Minibinder variants against a Bacillales integron-associated effector binding protein

The target is the integron-associated effector binding protein domain-containing protein from Bacillales.

Target sequence, possibly a single domain: MSEQNVVNIENLWTTRTERLGNRLLIGVQNQLPQSYEEEQQLFATLEARRSEIQNLTMDNNTYMVIHDDGSRMTVARLVSRVSDVPAGMVSLALPEEEYAVFRFEEKYICTFWQYFCDHEHHQKYGINTVKARFETFNDTLQPNGITEIYYPKE

Starting binder sequence: SRIREILEDIAEGAKEGDEELIYDALIQLPTSDIPEMAEVLREFEPEDQEDVLNVLGKFVVGQNIMKELNS

Backbone model:
């Protein structure tokens, strides 16, 4: 007789706390995209123009930052300092901050977002809902079907 | 409706592992029809709804649809 397994939804992700120092980003920004195409255009533009960005660090992440109280999205790369910002790009500084970092298999993304539709779940993890949050994209995470989302803590 | 057909294509693509069908559907999703997309999705069978949302959840538009579904 098979055993009934009750999966605790929170077992679908691992959580770590990570304190990150100031992060200087250069990339492309728009109001929060309302379509797949609008969102993909930001990523495509950044990739096509990546070589124009000066002072790129060894950090190979692309940062997708939701900021300005959830009203803007910036897709950007980490730089060691801001010098010349290419025309049509912006700089964005994220202050030193402590993050709750959620790591999970991307096939559980729907469950993750549905779980965090409940504001009490933000409180459970000490998440600040006004500060900037971001997702990282790199050659390790997404090719292996892994997602990491950085929520700032209170 | 157009939105329904697009969302049905996403569900079918997810079931079949048809990445081209999913991509073609994603680029056709309309701007600013979040409430209508949520309304249509409420009519889907649970399995199809989950398939669509797992595809869309990677994108901001899908996250907004999920907010609408839970409002």
């Amino acid at each position: 007789m098979s055993e009934q397994n009750v999966v605790n939804i929170e077992n679908l992700w691992t959580t770590r706390t990570e304190r990150l120092g100031n992060r200087l980003l250069i990339g492309v920004q728009n109001q929060l995209p309302q379509s797949y195409e609008e969102e993909q255009q930001l990523f495509a533009t950044l990739e096509a123009r990546r070589s124009e960005i000066q002072n790129l660090t060894m950090d190979n992440n692309t940062y997708m930052v939701i900021h300005d109280d959830g009203s803007r999205m910036t897709v950007a790369r980490l730089v060691s300092r801001v010098s010349d910002v290419p025309a049509g790009m912006v700089s964005l500084a994220l202050p030193e901050e402590e993050y709750a970092v959620f790591r999970f298999e991307e096939k559980y993304i729907c469950t993750f977002w549905q779980y965090f539709c409940d504001h009490e779940h933000h409180q459970k993890y000490g998440i600040n809902t006004v500060k900037a949050r971001f997702e990282t994209f790199n050659d390790t995470l997404q090719p292996n079907g892994i997602t990491e989302i950085y929520y700032p803590k209170e | 409706s157009r939105i329904r057909e697009i969302l049905e294509d996403i569900a079918e693509g997810a079931k079949e592992g048809d990445e081209e069908l999913i991509y073609d559907a994603l680029i056709q999703l309309p701007t600013s029809d979040i409430p209508e997309m949520a309304e249509v999705l409420r009519e889907f069978e649970p399995e199809d709804q989950e398939d669509v949302l797992n595809v869309l959840g990677k994108f901001v538009v899908g996250q907004n649809i999920m907010k609408e579904l839970n409002s």

All structures and outcomes are computed rather than measured, with each effect drawn from a comparison of predicted interfaces.

The first design makes the substitutions V60A/Q63R in the starting binder. V60 rests against target L32 and hydrogen-bonds through its backbone to target E39, while Q63 lies against target W113. With V60A/Q63R, predicted binding weakens, and the starting binder remains the current lead. The variant has no reliable pose, so either the smaller hydrophobic group or the added charge could be responsible.

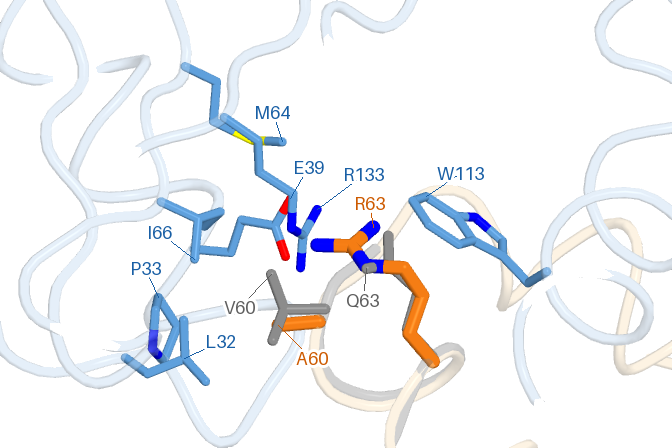
V60A/Q63R laid onto the earlier pose, with old side chains in gray, new ones in orange and target residues, including L32, E39 and W113, in blue. These views use one predicted model apiece and draw its polar contacts as dashes; the discussion ignores those that don't recur across predictions.

N54I replaces an asparagine in binder helix 4 that touches target C110 and hydrogen-bonds to its backbone. The prediction is that this is probably a neutral change, and it is not kept. Isoleucine cannot make that side-chain bond; nonpolar contact might compensate, but its placement is uncertain.

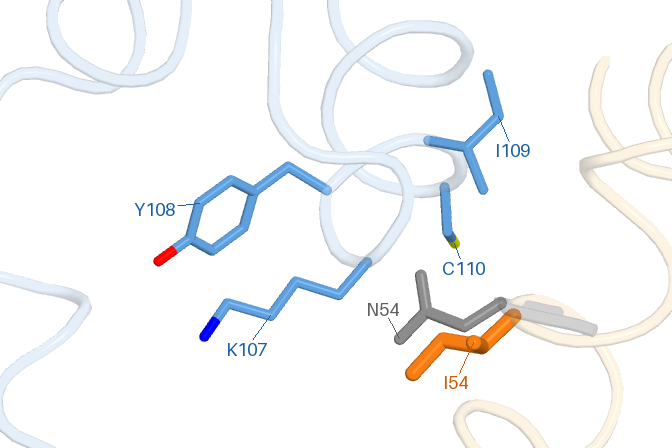
N54I beside target K107, Y108, I109 and C110.

L53I/G57L alters the same helix, where L53 contacts target C110 and the G57 backbone hydrogen-bonds to target W113. The predicted binding outlook is likely negative, and the pair is dropped. No dependable pose emerges. Leucine may crowd the close approach that glycine allows, though the branching of isoleucine could also matter.

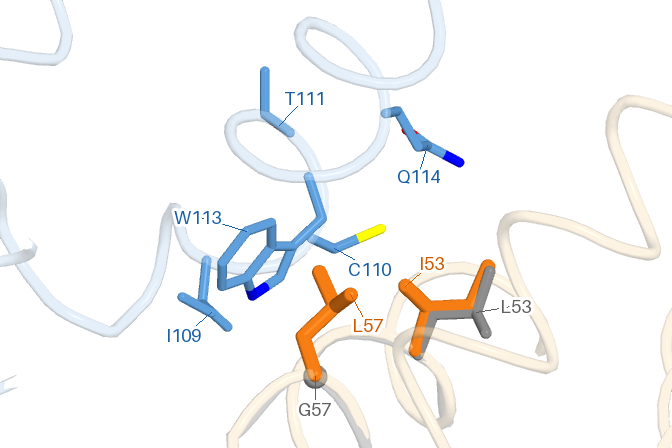
L53I/G57L laid onto the earlier pose, near target C110, W113 and Q114.

Consider T31A in binder helix 3, where threonine only grazes target Q34, S35 and E38. Relative to the current lead, predicted affinity is raised, and T31A is carried forward. Alanine brushes the same residues just as lightly, so the contacts do not explain the gain. Its small size or its preference for helices may help.

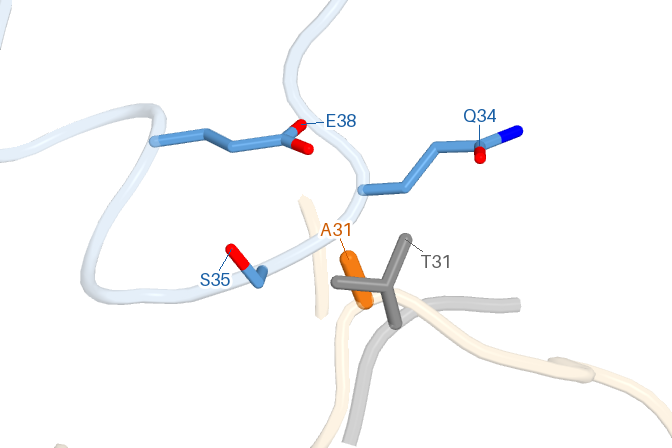
T31A beside target Q34, S35 and E38.

I27E/V60A changes a helix 2 isoleucine that leans on target Y36, along with the valine that sits against target L32 and E39. With this pair, modelled binding weakens sharply, and neither substitution is kept. The new contacts are uncertain. Both designs containing V60A lose ground, which hints that the valine matters, but neither tests it alone.

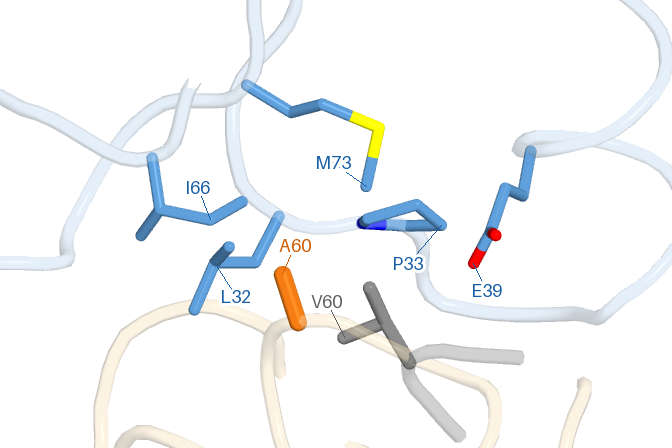
The V60A substitution of this pair, with target L32, P33, E39, I66 and M73.

G57Y puts an aromatic side chain on the binder glycine whose backbone bonds to target W113. By the prediction, this is probably a much worse binder, and the current lead stands. Although the complex cannot be modelled with confidence, this result and the earlier one with leucine suggest there is little room for a side chain here.

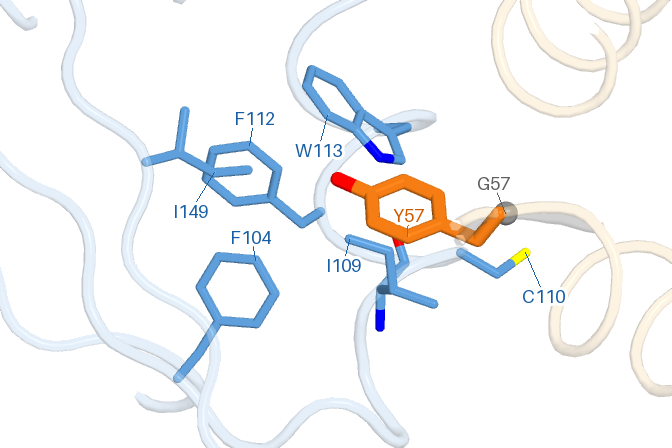
G57Y laid onto the earlier pose, among target residues including I109, C110, F112 and W113.

A31Y enlarges the binder alanine that skims target Q34, S35 and E38. The computed outlook for binding is likely negative, so alanine stays. The tyrosine has no trustworthy placement, but alanine now outranks both it and threonine, suggesting that a small residue fits this edge best.

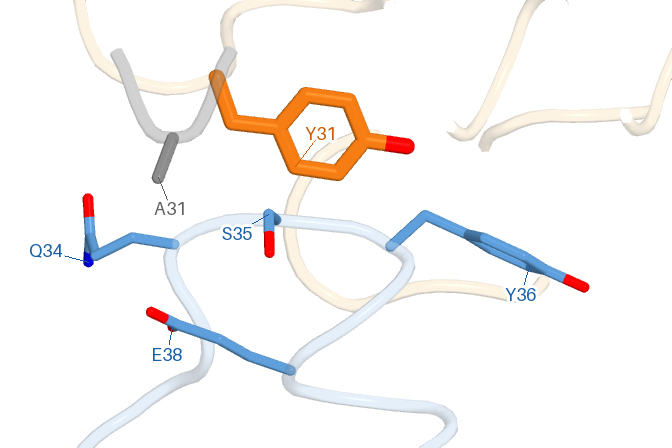
A31Y near target Q34, S35, Y36 and E38.

Take F59L, in the binder loop between helices 4 and 5, where phenylalanine lies against target Y36 and E39. Expected affinity is lower than that of the current lead, and F59 is retained. The pose is unresolved. Leucine is still hydrophobic, so the loss may reflect a need for the broad, flat ring against target Y36.

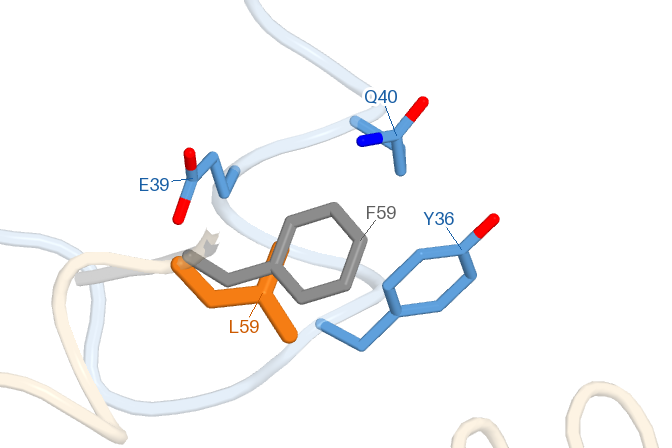
F59L with target Y36, E39 and Q40.

A31L/F59R changes both of those binder positions, the alanine near target Q34 and the phenylalanine against target Y36 and E39. With both substitutions, predicted binding weakens greatly, and the design is set aside. No credible pose shows arginine pairing with target E39. Added bulk at 31 and loss of the ring at 59 may each contribute.

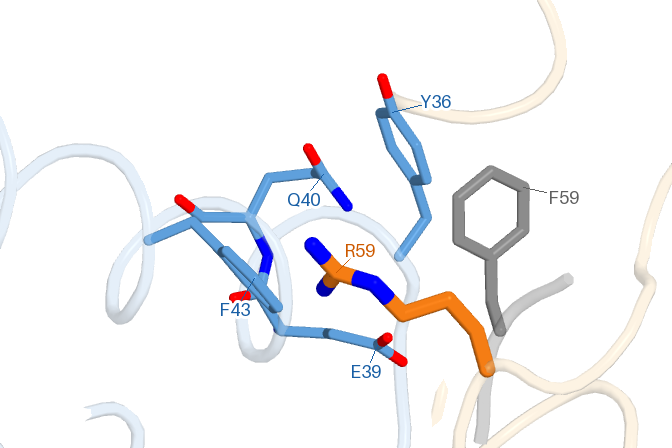
The F59R substitution laid onto the earlier pose, with target Y36, E39, Q40 and F43.

L26F replaces a leucine in binder helix 2 that presses against target Y36. The design is predicted to be, in all likelihood, a far worse binder, and leucine stays. Its contacts cannot be assigned, but a larger, rigid ring may not fit the space that leucine fills.

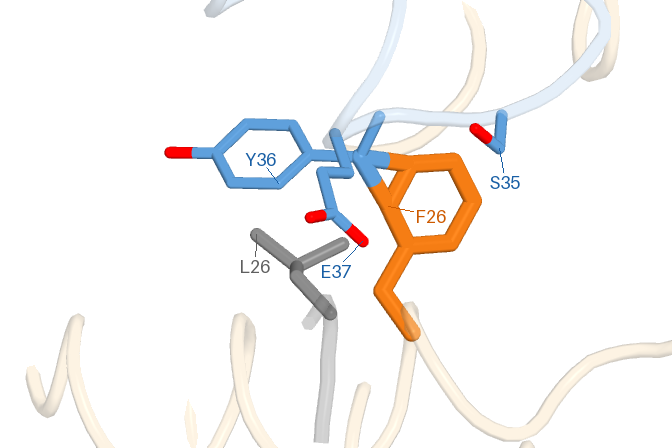
L26F beside target S35, Y36 and E37.

Y23F removes the hydroxyl from a helix 2 tyrosine that makes only glancing contact with target Y36. The modelled binding outlook is likely very negative, and the current lead is unchanged. So faint a contact does not account for so large a loss, and the variant has no firm pose. A polar group may be useful here.

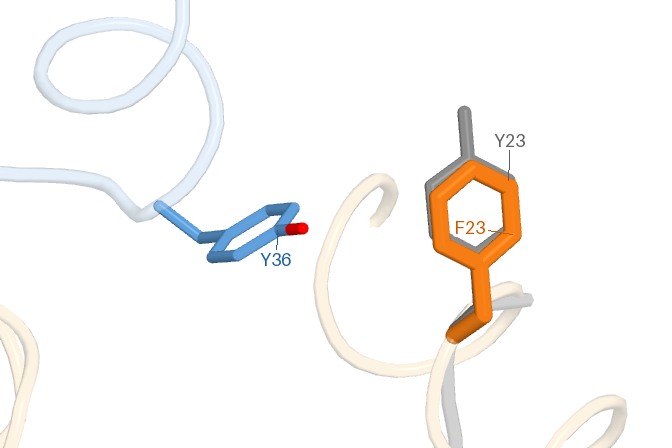
Y23F laid onto the earlier pose, next to target Y36.

Consider L26K, which puts a charged side chain in place of the binder leucine against target Y36. Predicted affinity falls far below that of the current lead, and the substitution is dropped. Lysine cannot be placed reliably. Since phenylalanine also fares badly, the position seems to need both the shape and the hydrophobicity of leucine.

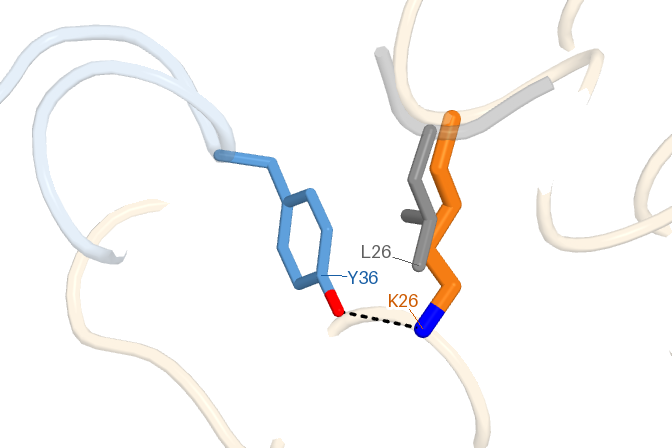
L26K next to target Y36.

Y23E exchanges the binder tyrosine at the fringe of target Y36 for an acidic residue. With Y23E, predicted binding improves, and it joins T31A in the current lead. The glutamate lies against target Y36 and hydrogen-bonds to it. A carboxylate is a good acceptor for a tyrosine hydroxyl, and a preference for polarity would also fit the poor showing of phenylalanine.

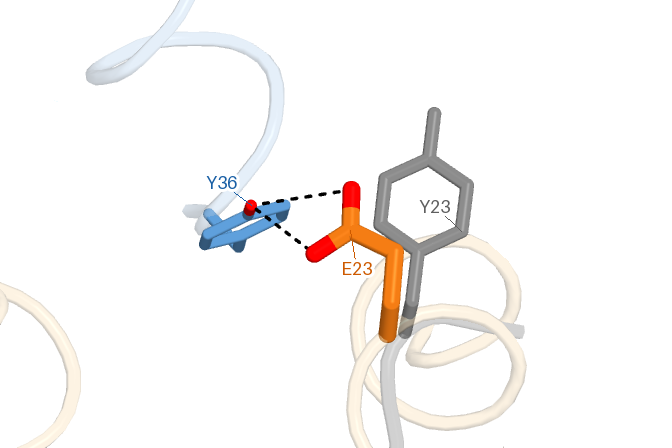
Y23E next to target Y36.

G62F adds a ring in binder helix 5, at a glycine with no consistent target contact. The prediction marks this as probably a much better binder, and it becomes the current lead. F62 settles against target Y36, likely burying more of that ring, and replacing glycine may also steady the helix.

Other contacts shift as well. Binder A31 now sits against target Q34 and forms a backbone-to-backbone hydrogen bond with it, and binder V60 trades target L32 for P33. Binder M66 and N70 lose touch with target W113 and C117, respectively.

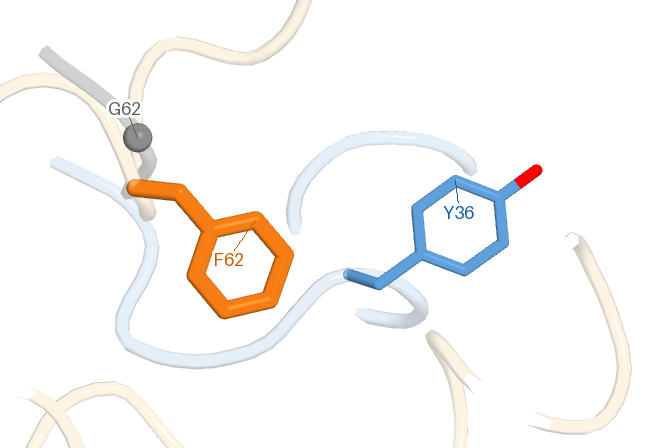
G62F next to target Y36.

I27K/M66F changes the helix 2 isoleucine, now against target Y36 and E37, and a helix 5 methionine that touches target C110. The predicted binding outlook is likely positive, and both substitutions are carried forward. K27 keeps the same neighbours, and its charge may complement target E37. F66 reaches target C110, W113 and Q114, plausibly covering that helix more fully, and binder N70 regains target C117. Neither substitution is tested alone, so the gain belongs to the pair.

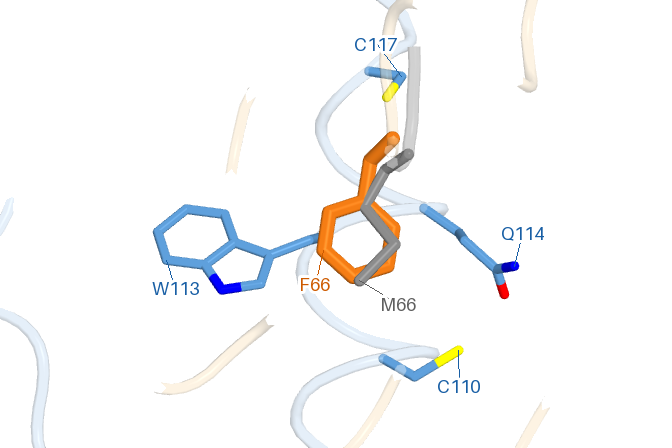
The M66F substitution of this pair, with target C110, W113, Q114 and C117.

Now take N54M/F59G. Binder N54 hydrogen-bonds to the backbone of target K107 and C110 and touches target I109 and C110, while F59 lies against target Y36 and E39. Relative to the current lead, computed affinity is greatly lowered, and the pair is not kept. There is no convincing pose. Losing the ring would fit the other results at 59, but the missing asparagine bonds may add to the cost.

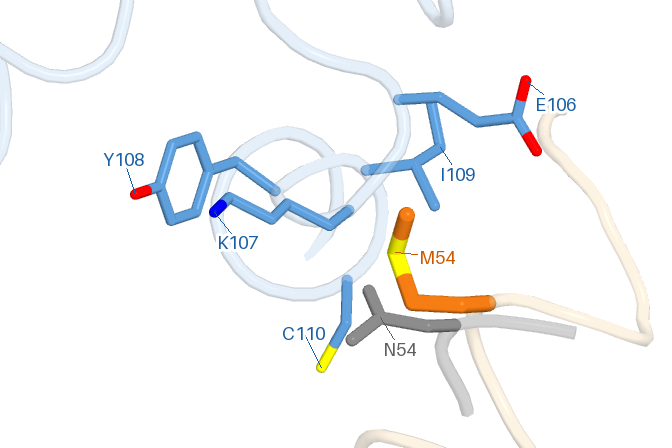
The N54M substitution laid onto the earlier pose, with target residues E106 through C110.

The best design overall is Y23E/I27K/T31A/G62F/M66F, which has a confidently modelled interface and is predicted to bind far better than the starting binder.

Its sequence: SRIREILEDIAEGAKEGDEELIEDALKQLPASDIPEMAEVLREFEPEDQEDVLNVLGKFVVFQNIFKELNS

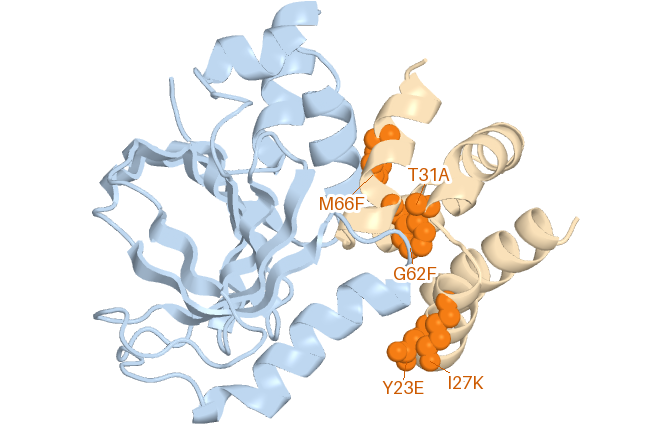
The whole final complex, with the target in pale blue, the binder in pale orange and side chains that differ from the start as orange spheres.

The predictions favor a binder that surrounds target Y36, with leucine at 26, phenylalanine at 59 and 62, and a polar residue at 23. Glutamate is the best one tried there, although it touches target Y36 without the hydrogen bond in the final model. Nearby, they favor a small residue at binder 31, whose backbone meets target Q34. Binder V60 and V61 both bond to target E39 through their backbones, and V60 lies among the hydrophobic target residues P33, M64, I66 and M73.

Around target C110 and W113, the predictions favor glycine at binder 57 and phenylalanine at 66, the latter supported only together with lysine at 27 beside target E37. Binder L53, N54, Q63 and N70 complete this patch, and binder K58 forms a salt bridge with target E106. The changes they disfavor are bulk at binder 31 or 57, a ring or a positive charge at 26, phenylalanine at 23, loss of the ring at 59 and, less certainly, a smaller side chain at 60.